# Fitting a helical minibinder to an acidic, aromatic site on a CdiI protein

The site considered here mixes exposed aromatic rings with carboxylates and amides. The rings invite burial, while the polar groups are costly to strip of water unless they find new partners. A binder has to satisfy both kinds of chemistry and still hold its own fold.

The target is a CdiI immunity protein domain-containing protein from Streptomycetaceae, and the binder has 90 residues. All structures and binding effects described here are computed, and none has been measured.

Target sequence: MWPNAVANALSCFERAFNQPGRYLDASEFEAPGVGDARDDLEWAMRHLPPGAQQDLGRLITRIDEEFERRTLPDPNNIELAVFGWWWTRMRER

Starting binder: SPRRSVRRKIIRLVKALRDGDLDEAREIADDPDDFVPDDMSDEEISDLLDTLSDAQDALLEMGGDDNPEAYEASAGLAPLRAAIRRRRRR

Predicted structure:
């Protein structure tokens, strides 16, 4: 059951990135959405054994690169950075 | 996970306080014991308390020294902080 949380989070990003358009669809920012998925990946990195961390870290790097490319910084969300940098993004201006 | 549920509520509360949506903020914060679980680990509790402290500092920076809305917004975190601390009782 718990090992599936990482798989579910990765699937969330795969679905989000497979949709067309320059920016992610608005529904991907709603709960449960890409922010929640990225929270779960961050938690997993702190709790997985080192070998699994290395493999997951490579996937997360690719996810973060695409997420930054498909979103914009939101200056109104500066306070949310305390929850993770991904909470400061938005789908469009 | 019980930590995810609380974390999501903290994020919603900070957004509501930032936006001045006091009805939403009050709805989230009035009875935090209703949604804060009793079974969080010490690590989860400490992580949430650290997150709340950073959020409070960010909200205070938003308003500067003499902005009563920033003070009121940052104070909105206190009931949730107290509920989380009660879970650490030893």

In the starting model, binder helix 1 runs across target Asp39, Asp40, Leu80, Phe83 and Trp87 and reaches the target loop at Asn76 and Asn77. Helix 3 lies against target Glu79, Val82 and Phe83. Each step makes substitutions in the parent, meaning the best design up to that point, and is judged against it. Residues belong to the binder unless labelled as the target's.

## Step 1

For the p.Ile11Met + p.Lys15Arg + p.Ala58Tyr + p.Leu59Phe variant, predicted binding to the target improves, and it becomes the parent. In helix 1, the flexible Met11 keeps isoleucine's contacts with target Phe83 and Trp87 and also reaches target Leu80. Lys15 only leaned on that leucine, whereas Arg15 hydrogen-bonds to target Asn77 and the Asn76 backbone and forms a salt bridge with target Glu79. Arg18 gains a bridge to the same glutamate.

In helix 3, Tyr58 rests against target Glu79 as alanine did, and position 59 stays off the interface. The richer polar network plausibly helps, but no single substitution can be credited.

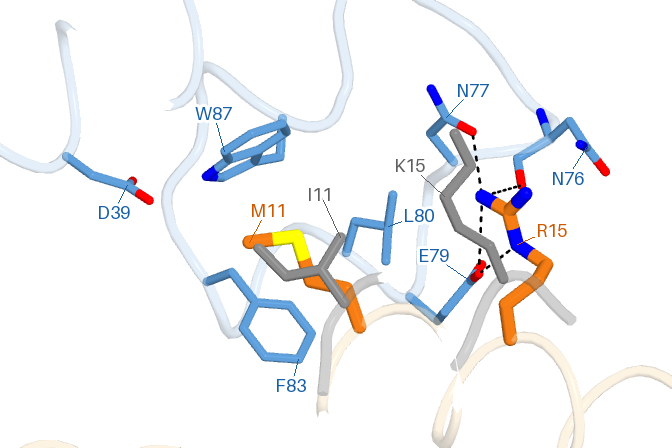
Substitutions p.Ile11Met + p.Lys15Arg near target Asn76, Asn77, Glu79, Leu80, Phe83 and Trp87, with old side chains gray, new ones orange and target residues blue. These views use one predicted model apiece and draw its polar contacts as dashes; the discussion ignores those that don't recur across predictions.

## Step 2

It seems that p.Ile10Leu, placed in the parent, is favorable to predicted binding, so it is carried forward. Either isomer contacts target Phe83 from helix 1. Leucine branches farther from the backbone and suits helices better, which may let it settle more comfortably against the ring. Nearby, Arg7 regains close contact with target Asp39, although Arg3 leaves target Trp43 and Arg18 loses a hydrogen bond to target Asn76.

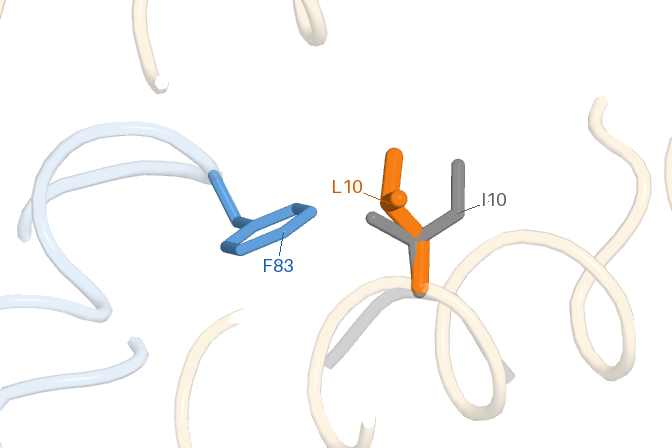
Substitution p.Ile10Leu beside target Phe83.

## Step 3

In silico, p.Arg8Val + p.Asp47Leu should sharply lower affinity, and the parent stays. The variant cannot be placed reliably on the target, so only the old contacts can guide us. Arg8 lies against target Ala31 and Trp87 while pairing with target Asp36, a combination of reach and charge that valine lacks. Asp47, in helix 3, borders target Trp43. Either substitution could be responsible.

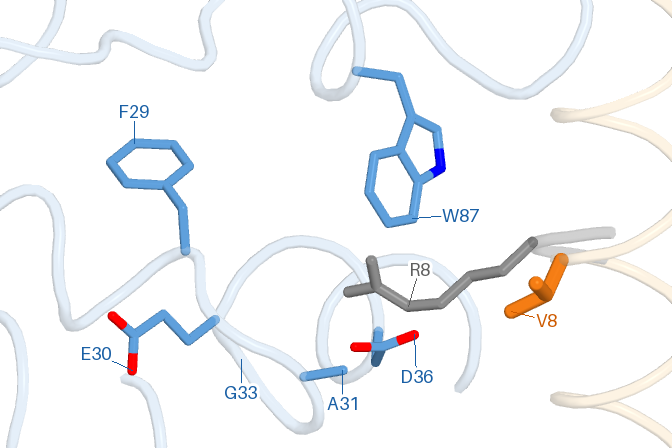
Substitution p.Arg8Val with target Ala31, Asp36 and Trp87.

## Step 4

Binding-wise, the p.Pro2Asp + p.Arg4Lys + p.Ala55Pro + p.Tyr58Phe variant is predicted to be severely impaired, and it is dropped. No dependable binding geometry emerges. In the parent, Pro2 meets target Trp43, Arg4 pairs with target Asp40, Ala55 grazes target Val82, and Tyr58 covers target Glu79 and Val82. Proline inside helix 3 is a natural suspect because it breaks backbone hydrogen bonding, though its effect is not isolated.

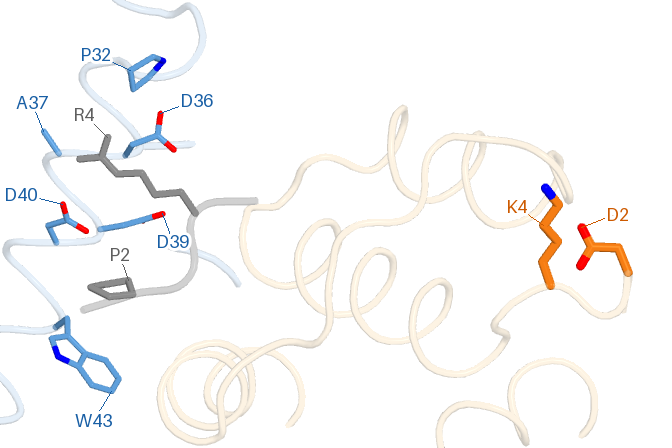
Substitutions p.Pro2Asp + p.Arg4Lys, laid onto the parent's pose, near target Asp36, Asp40 and Trp43.

## Step 5

With p.Glu44Ala + p.Ala82Asp, binding to the target probably improves, according to the prediction, and this variant becomes the parent. Ala44 in helix 3 preserves glutamate's contact with target Trp43, and Arg3 returns to that ring. A helix-friendly methyl group may suit the indole better than a carboxylate that prefers water. Position 82, in helix 4, has no lasting contact with the target before or after, but an indirect contribution remains possible.

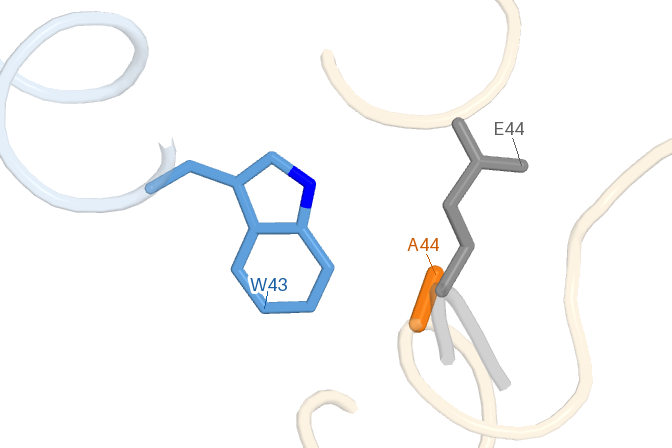
Substitution p.Glu44Ala beside target Trp43.

## Step 6

Placed in the parent, p.Leu17Gly + p.Asp54Glu appears strongly unfavorable to predicted binding and is discarded. The contacts explain little: position 17 stays off the interface, Glu54 touches target Val82 as aspartate did, and Glu43 loses its hydrogen bond to target His47. Glycine may destabilize helix 1 by removing a hydrophobic side chain and loosening the backbone, but the longer acid at 54 cannot be cleared of blame.

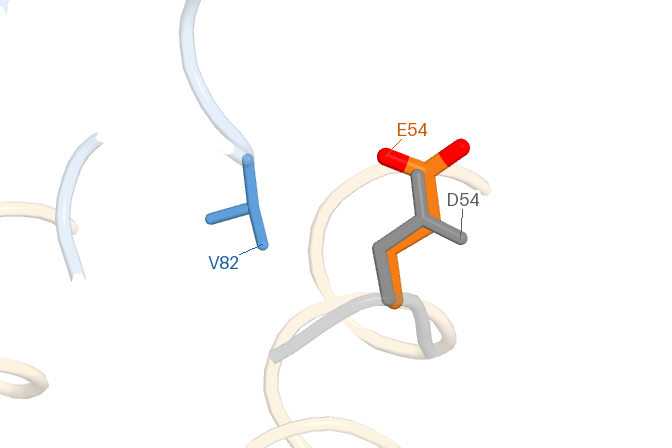
Substitution p.Asp54Glu beside target Val82.

## Step 7

In silico, p.Leu10Val + p.Met11Lys should lower affinity, so the parent is kept. Val10 still touches target Phe83. Lys11 retains methionine's contacts with target Leu80, Phe83 and Trp87 and adds a salt bridge to target Asp39. However, Arg8 slips off target Trp87, and Arg15 loses the target Asn76 backbone. The new ion pair may not repay the cost of putting a charge among hydrophobic groups, or the smaller valine may fit less well.

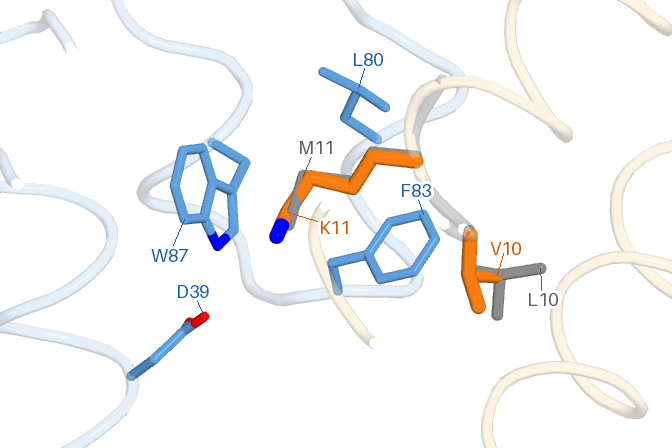
Substitutions p.Leu10Val + p.Met11Lys with target Asp39, Leu80, Phe83 and Trp87.

## Step 8

In binding terms, the p.Ala44Thr variant is predicted to be impaired and is not retained. Alanine sits against target Trp43, whereas threonine only brushes it despite being larger. Its polar, β-branched side chain may fit poorly between helix and ring. Together with step 5, this suggests that the position prefers something small and nonpolar.

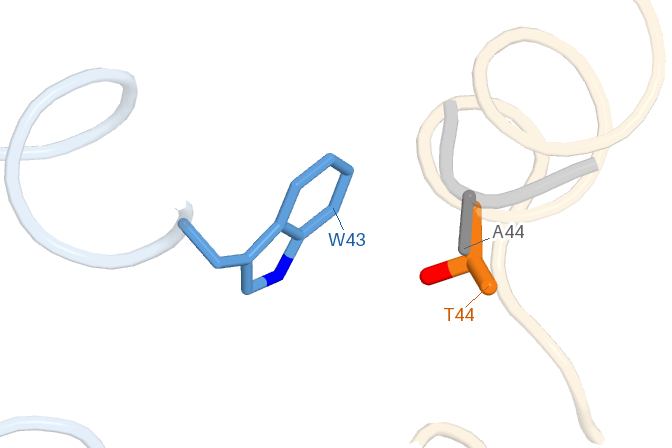
Substitution p.Ala44Thr beside target Trp43.

## Step 9

For the p.Glu43Asp + p.Tyr71Gly variant, predicted binding persists essentially unchanged, and the parent stands. The shorter Asp43 still meets target Trp43 but no longer touches or hydrogen-bonds to target His47. Position 71, in helix 4, is away from the interface in both designs. Unless the substitutions offset each other, the bond to histidine is worth little, as is common for exposed hydrogen bonds that compete with water.

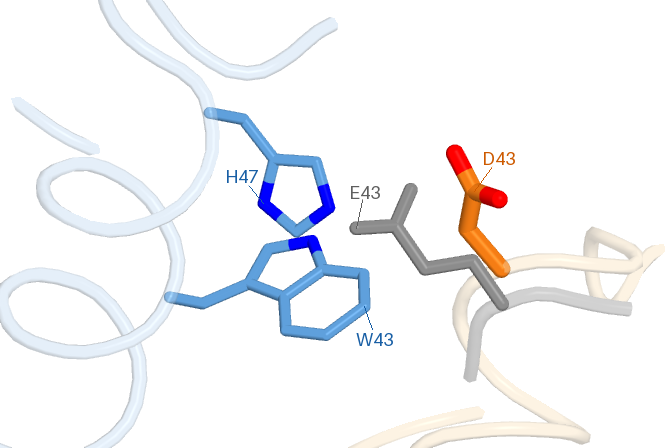
Substitution p.Glu43Asp with target Trp43 and His47.

## Step 10

It seems that p.Arg3Tyr + p.Asp19Lys is unfavorable to predicted binding, and the pair is set aside. Tyr3 keeps contact with target Trp43 and removes a positive charge from the vicinity of target Arg46, while position 19 makes no stable contact either way. Elsewhere, Arg15 and Arg18 lose their hydrogen bonds to the target Asn76 backbone, and Glu43 loses its bond to target His47. This could reflect a shift of the whole binder, caused by either substitution.

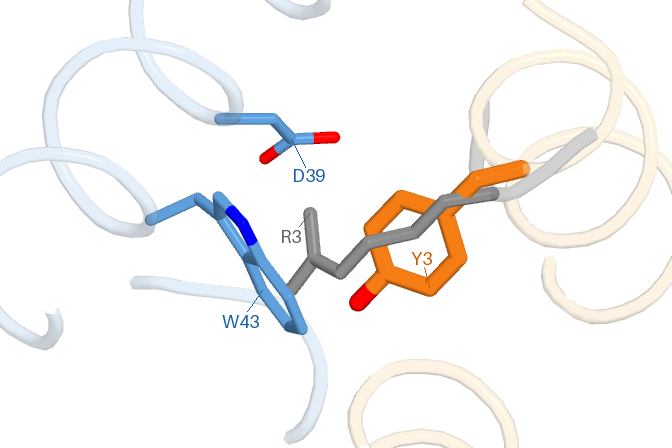
Substitution p.Arg3Tyr near target Asp39 and Trp43.

## Step 11

In silico, p.Arg7Gln + p.Arg15Lys + p.Arg18Tyr + p.Glu43Gln should greatly lower affinity, so none of these is kept. Gln7 still touches target Phe83 but lacks arginine's hydrogen bond to that residue's backbone and its salt bridge to target Asp39. Tyr18 lies against target Ile78 and Glu79, giving up the hydrogen bonds to target Asn76 and the ion pair with target Glu79. Gln43 retains only a nonbonded contact with target His47.

Lys15 reproduces the interactions of Arg15, so suspicion falls mainly on the charges lost at 7 and 18.

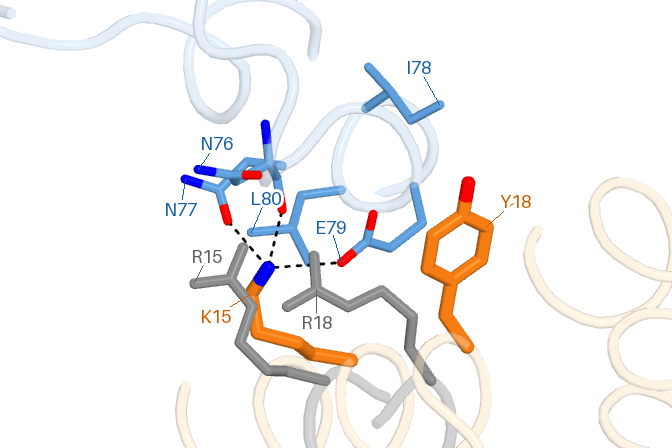
Substitutions p.Arg15Lys + p.Arg18Tyr with target Asn76, Asn77, Ile78 and Glu79.

## Step 12

Binding-wise, the p.Arg4Glu + p.Arg7Lys + p.Arg15Lys + p.Asp47Glu variant is predicted to be heavily impaired, and the parent remains. Arg4 engaged target Asp36 and Asp40, but Glu4 disengages, as one would expect of an acid facing acids. Lys7 preserves arginine's interactions. This time Lys15 keeps its bond to target Asn77 and leans on target Leu80, but loses target Asn76 and Glu79. Glu47 keeps aspartate's salt bridge to target Arg46 while leaving target Trp43. Charge reversal is a likely contributor, though not an isolated one.

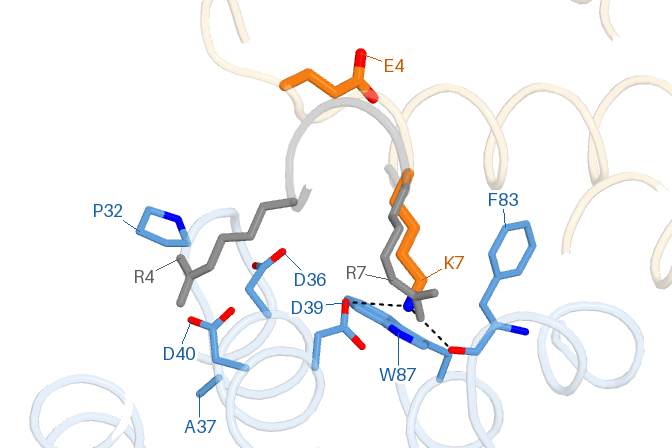
Substitutions p.Arg4Glu + p.Arg7Lys with target Asp36, Asp39, Asp40 and Phe83.

## Step 13

For the p.Arg8Phe + p.Arg18Asn + p.Glu43Tyr + p.Tyr58Lys variant, predicted binding deteriorates drastically, and it is abandoned. The model finds no trustworthy placement. Phe8 and Asn18 cannot supply the parent's salt bridges to target Asp36 and Glu79, and the side chains meeting target His47 and Glu79 from helix 3 change as well. As in step 3, replacing Arg8 accompanies a large predicted loss, but again other substitutions share the responsibility.

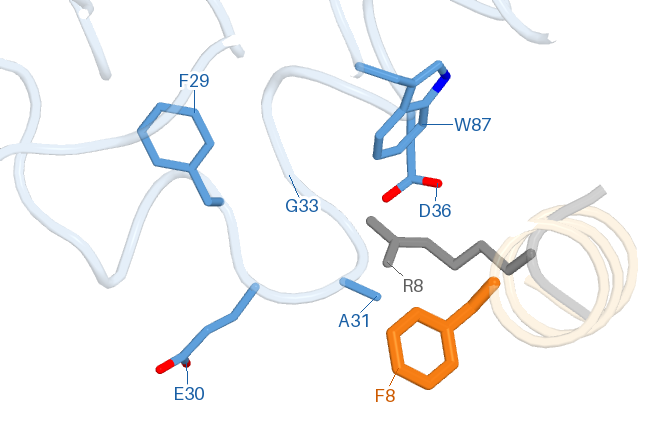
Substitution p.Arg8Phe with target Ala31, Asp36 and Trp87.

## Step 14

When placed in the parent, p.Arg7Met + p.Tyr58Glu looks unfavorable to predicted binding and is not adopted. Methionine mimics arginine's aliphatic stem against target Phe83, but can neither pair with target Asp39 nor donate a hydrogen bond to the target backbone. Glu58 leaves target Glu79, perhaps through repulsion, and only skims target Val82. Both substitutions offer a plausible cause.

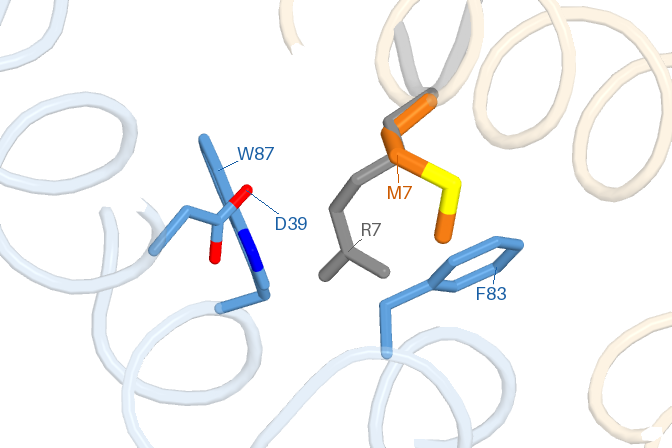
Substitution p.Arg7Met with target Asp39, Phe83 and Trp87.

## Step 15

In silico, p.Asp19Lys should not appreciably alter affinity, so the parent keeps its aspartate. Neither side chain engages the target. Arg18 loses its bond to the target Asn76 backbone and Glu43 lets go of target His47, apparently at little cost. Positive charge added away from the contact surface seems to bring no advantage here, even with an acidic partner.

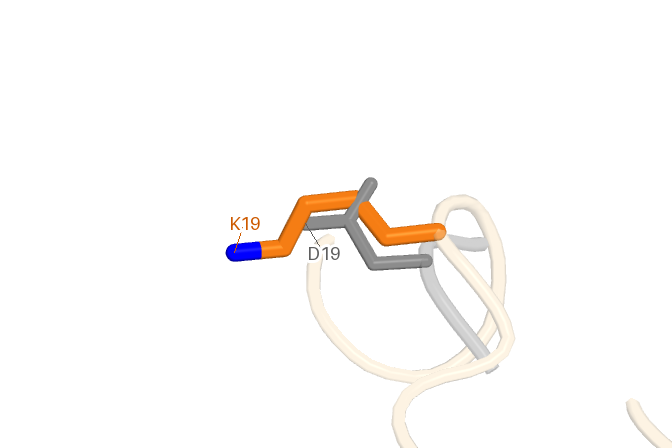
Substitution p.Asp19Lys, with no target residue close enough to be drawn.

## Step 16

In binding terms, the p.Arg3Tyr variant is predicted to be impaired, and Arg3 stays. Tyrosine makes only glancing contact with target Trp43, Ala44 loses that ring, and Glu43 loses target His47. Arginine's flexible, cationic side chain may suit the indole well enough to outweigh repulsion from target Arg46. Read with step 15, this points to tyrosine as the likely source of the predicted loss in step 10.

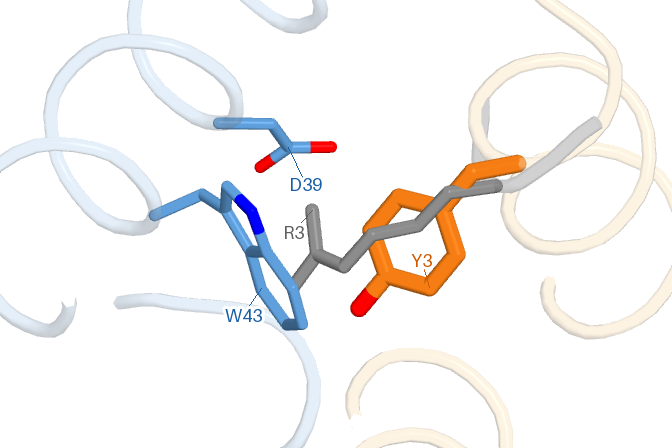
Substitution p.Arg3Tyr near target Asp39 and Trp43.

## Step 17

With p.Arg3Glu + p.Arg4Glu + p.Arg7Ala + p.Leu10Ile, binding is predicted to deteriorate steeply, and the parent is retained. No credible arrangement of the complex is found. The start of helix 1 loses the arginines that met target Trp43, Asp40 and Asp39, and now presents acids to an acidic surface. Repulsion is the likely explanation, and the return to isoleucine beside target Phe83 also undoes step 2.

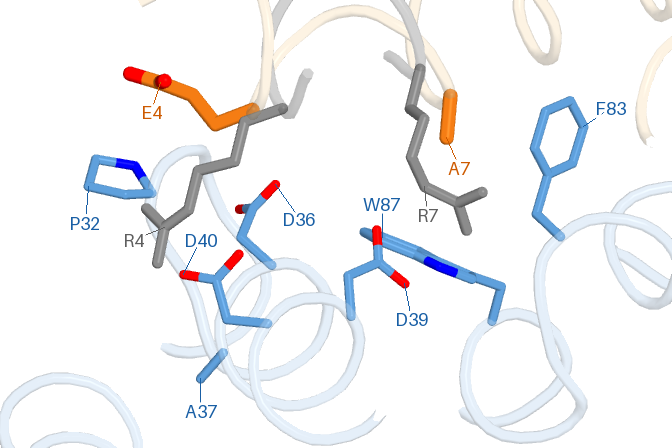
Substitutions p.Arg4Glu + p.Arg7Ala, laid onto the parent's pose, near target Asp36, Asp39, Asp40 and Phe83.

## Step 18

It seems that p.Arg4His is inconsequential for predicted binding, and the parent is left as it is. Histidine stays against target Asp36 and replaces the salt bridge to target Asp40 with a hydrogen bond, while Arg8 gains a bond to the target Phe29 backbone. A hydrogen-bonding partner for the aspartate may therefore be enough at position 4, even without a full positive charge.

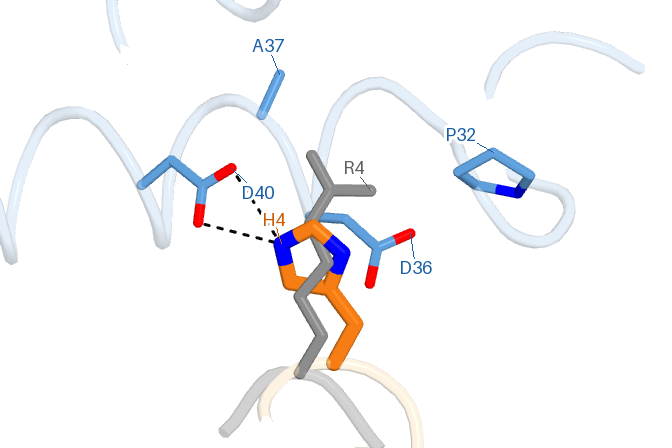
Substitution p.Arg4His with target Asp36 and Asp40.

## The resulting design

The best design is the one from step 5, carrying p.Ile10Leu + p.Ile11Met + p.Lys15Arg + p.Glu44Ala + p.Ala58Tyr + p.Leu59Phe + p.Ala82Asp. Its interface is modelled with confidence, and it is predicted to bind far better than the starting design.

Final binder: SPRRSVRRKLMRLVRALRDGDLDEAREIADDPDDFVPDDMSDEAISDLLDTLSDAQDYFLEMGGDDNPEAYEASAGLAPLRDAIRRRRRR

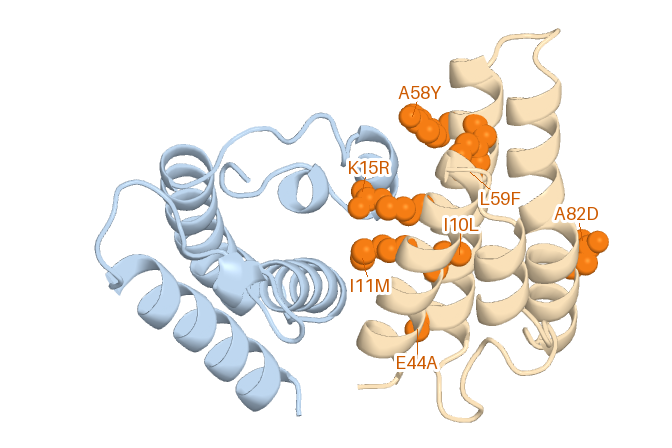
The whole final complex, with the target pale blue, the binder pale orange and side chains that differ from the start shown as orange spheres.

## What this target wants from a binder

The predictions favor a helix 1 with a nonpolar center and cationic flanks. Leu10, Met11 and Val14 cover target Phe83, with methionine extending to target Leu80 and Trp87. Leucine is preferred to isoleucine at 10. On one flank, Arg7 and Arg8 combine ring contact with salt bridges to target Asp39 and Asp36, while position 4 accepts arginine or histidine opposite target Asp40. On the other, Arg15 and Arg18 engage target Glu79 and the Asn76–Asn77 loop. The case for Met11 and for the arginines at 7, 8, 15 and 18 rests on combined substitutions, so their individual worth is uncertain.

Around target Trp43, the predictions favor arginine over tyrosine at 3 and alanine over threonine at 44. Asp47, Thr51, Asp54 and Tyr58 complete the helix 3 surface, meeting target Arg46, Phe83, Val82 and Glu79 respectively. Positions 19, 43 and 71 appear more forgiving.

The modelled setbacks argue against acids facing the target's carboxylates, removal of the flanking arginines, a charge at 11, and proline or glycine within the contacting helices, although each of these was tried only alongside other substitutions.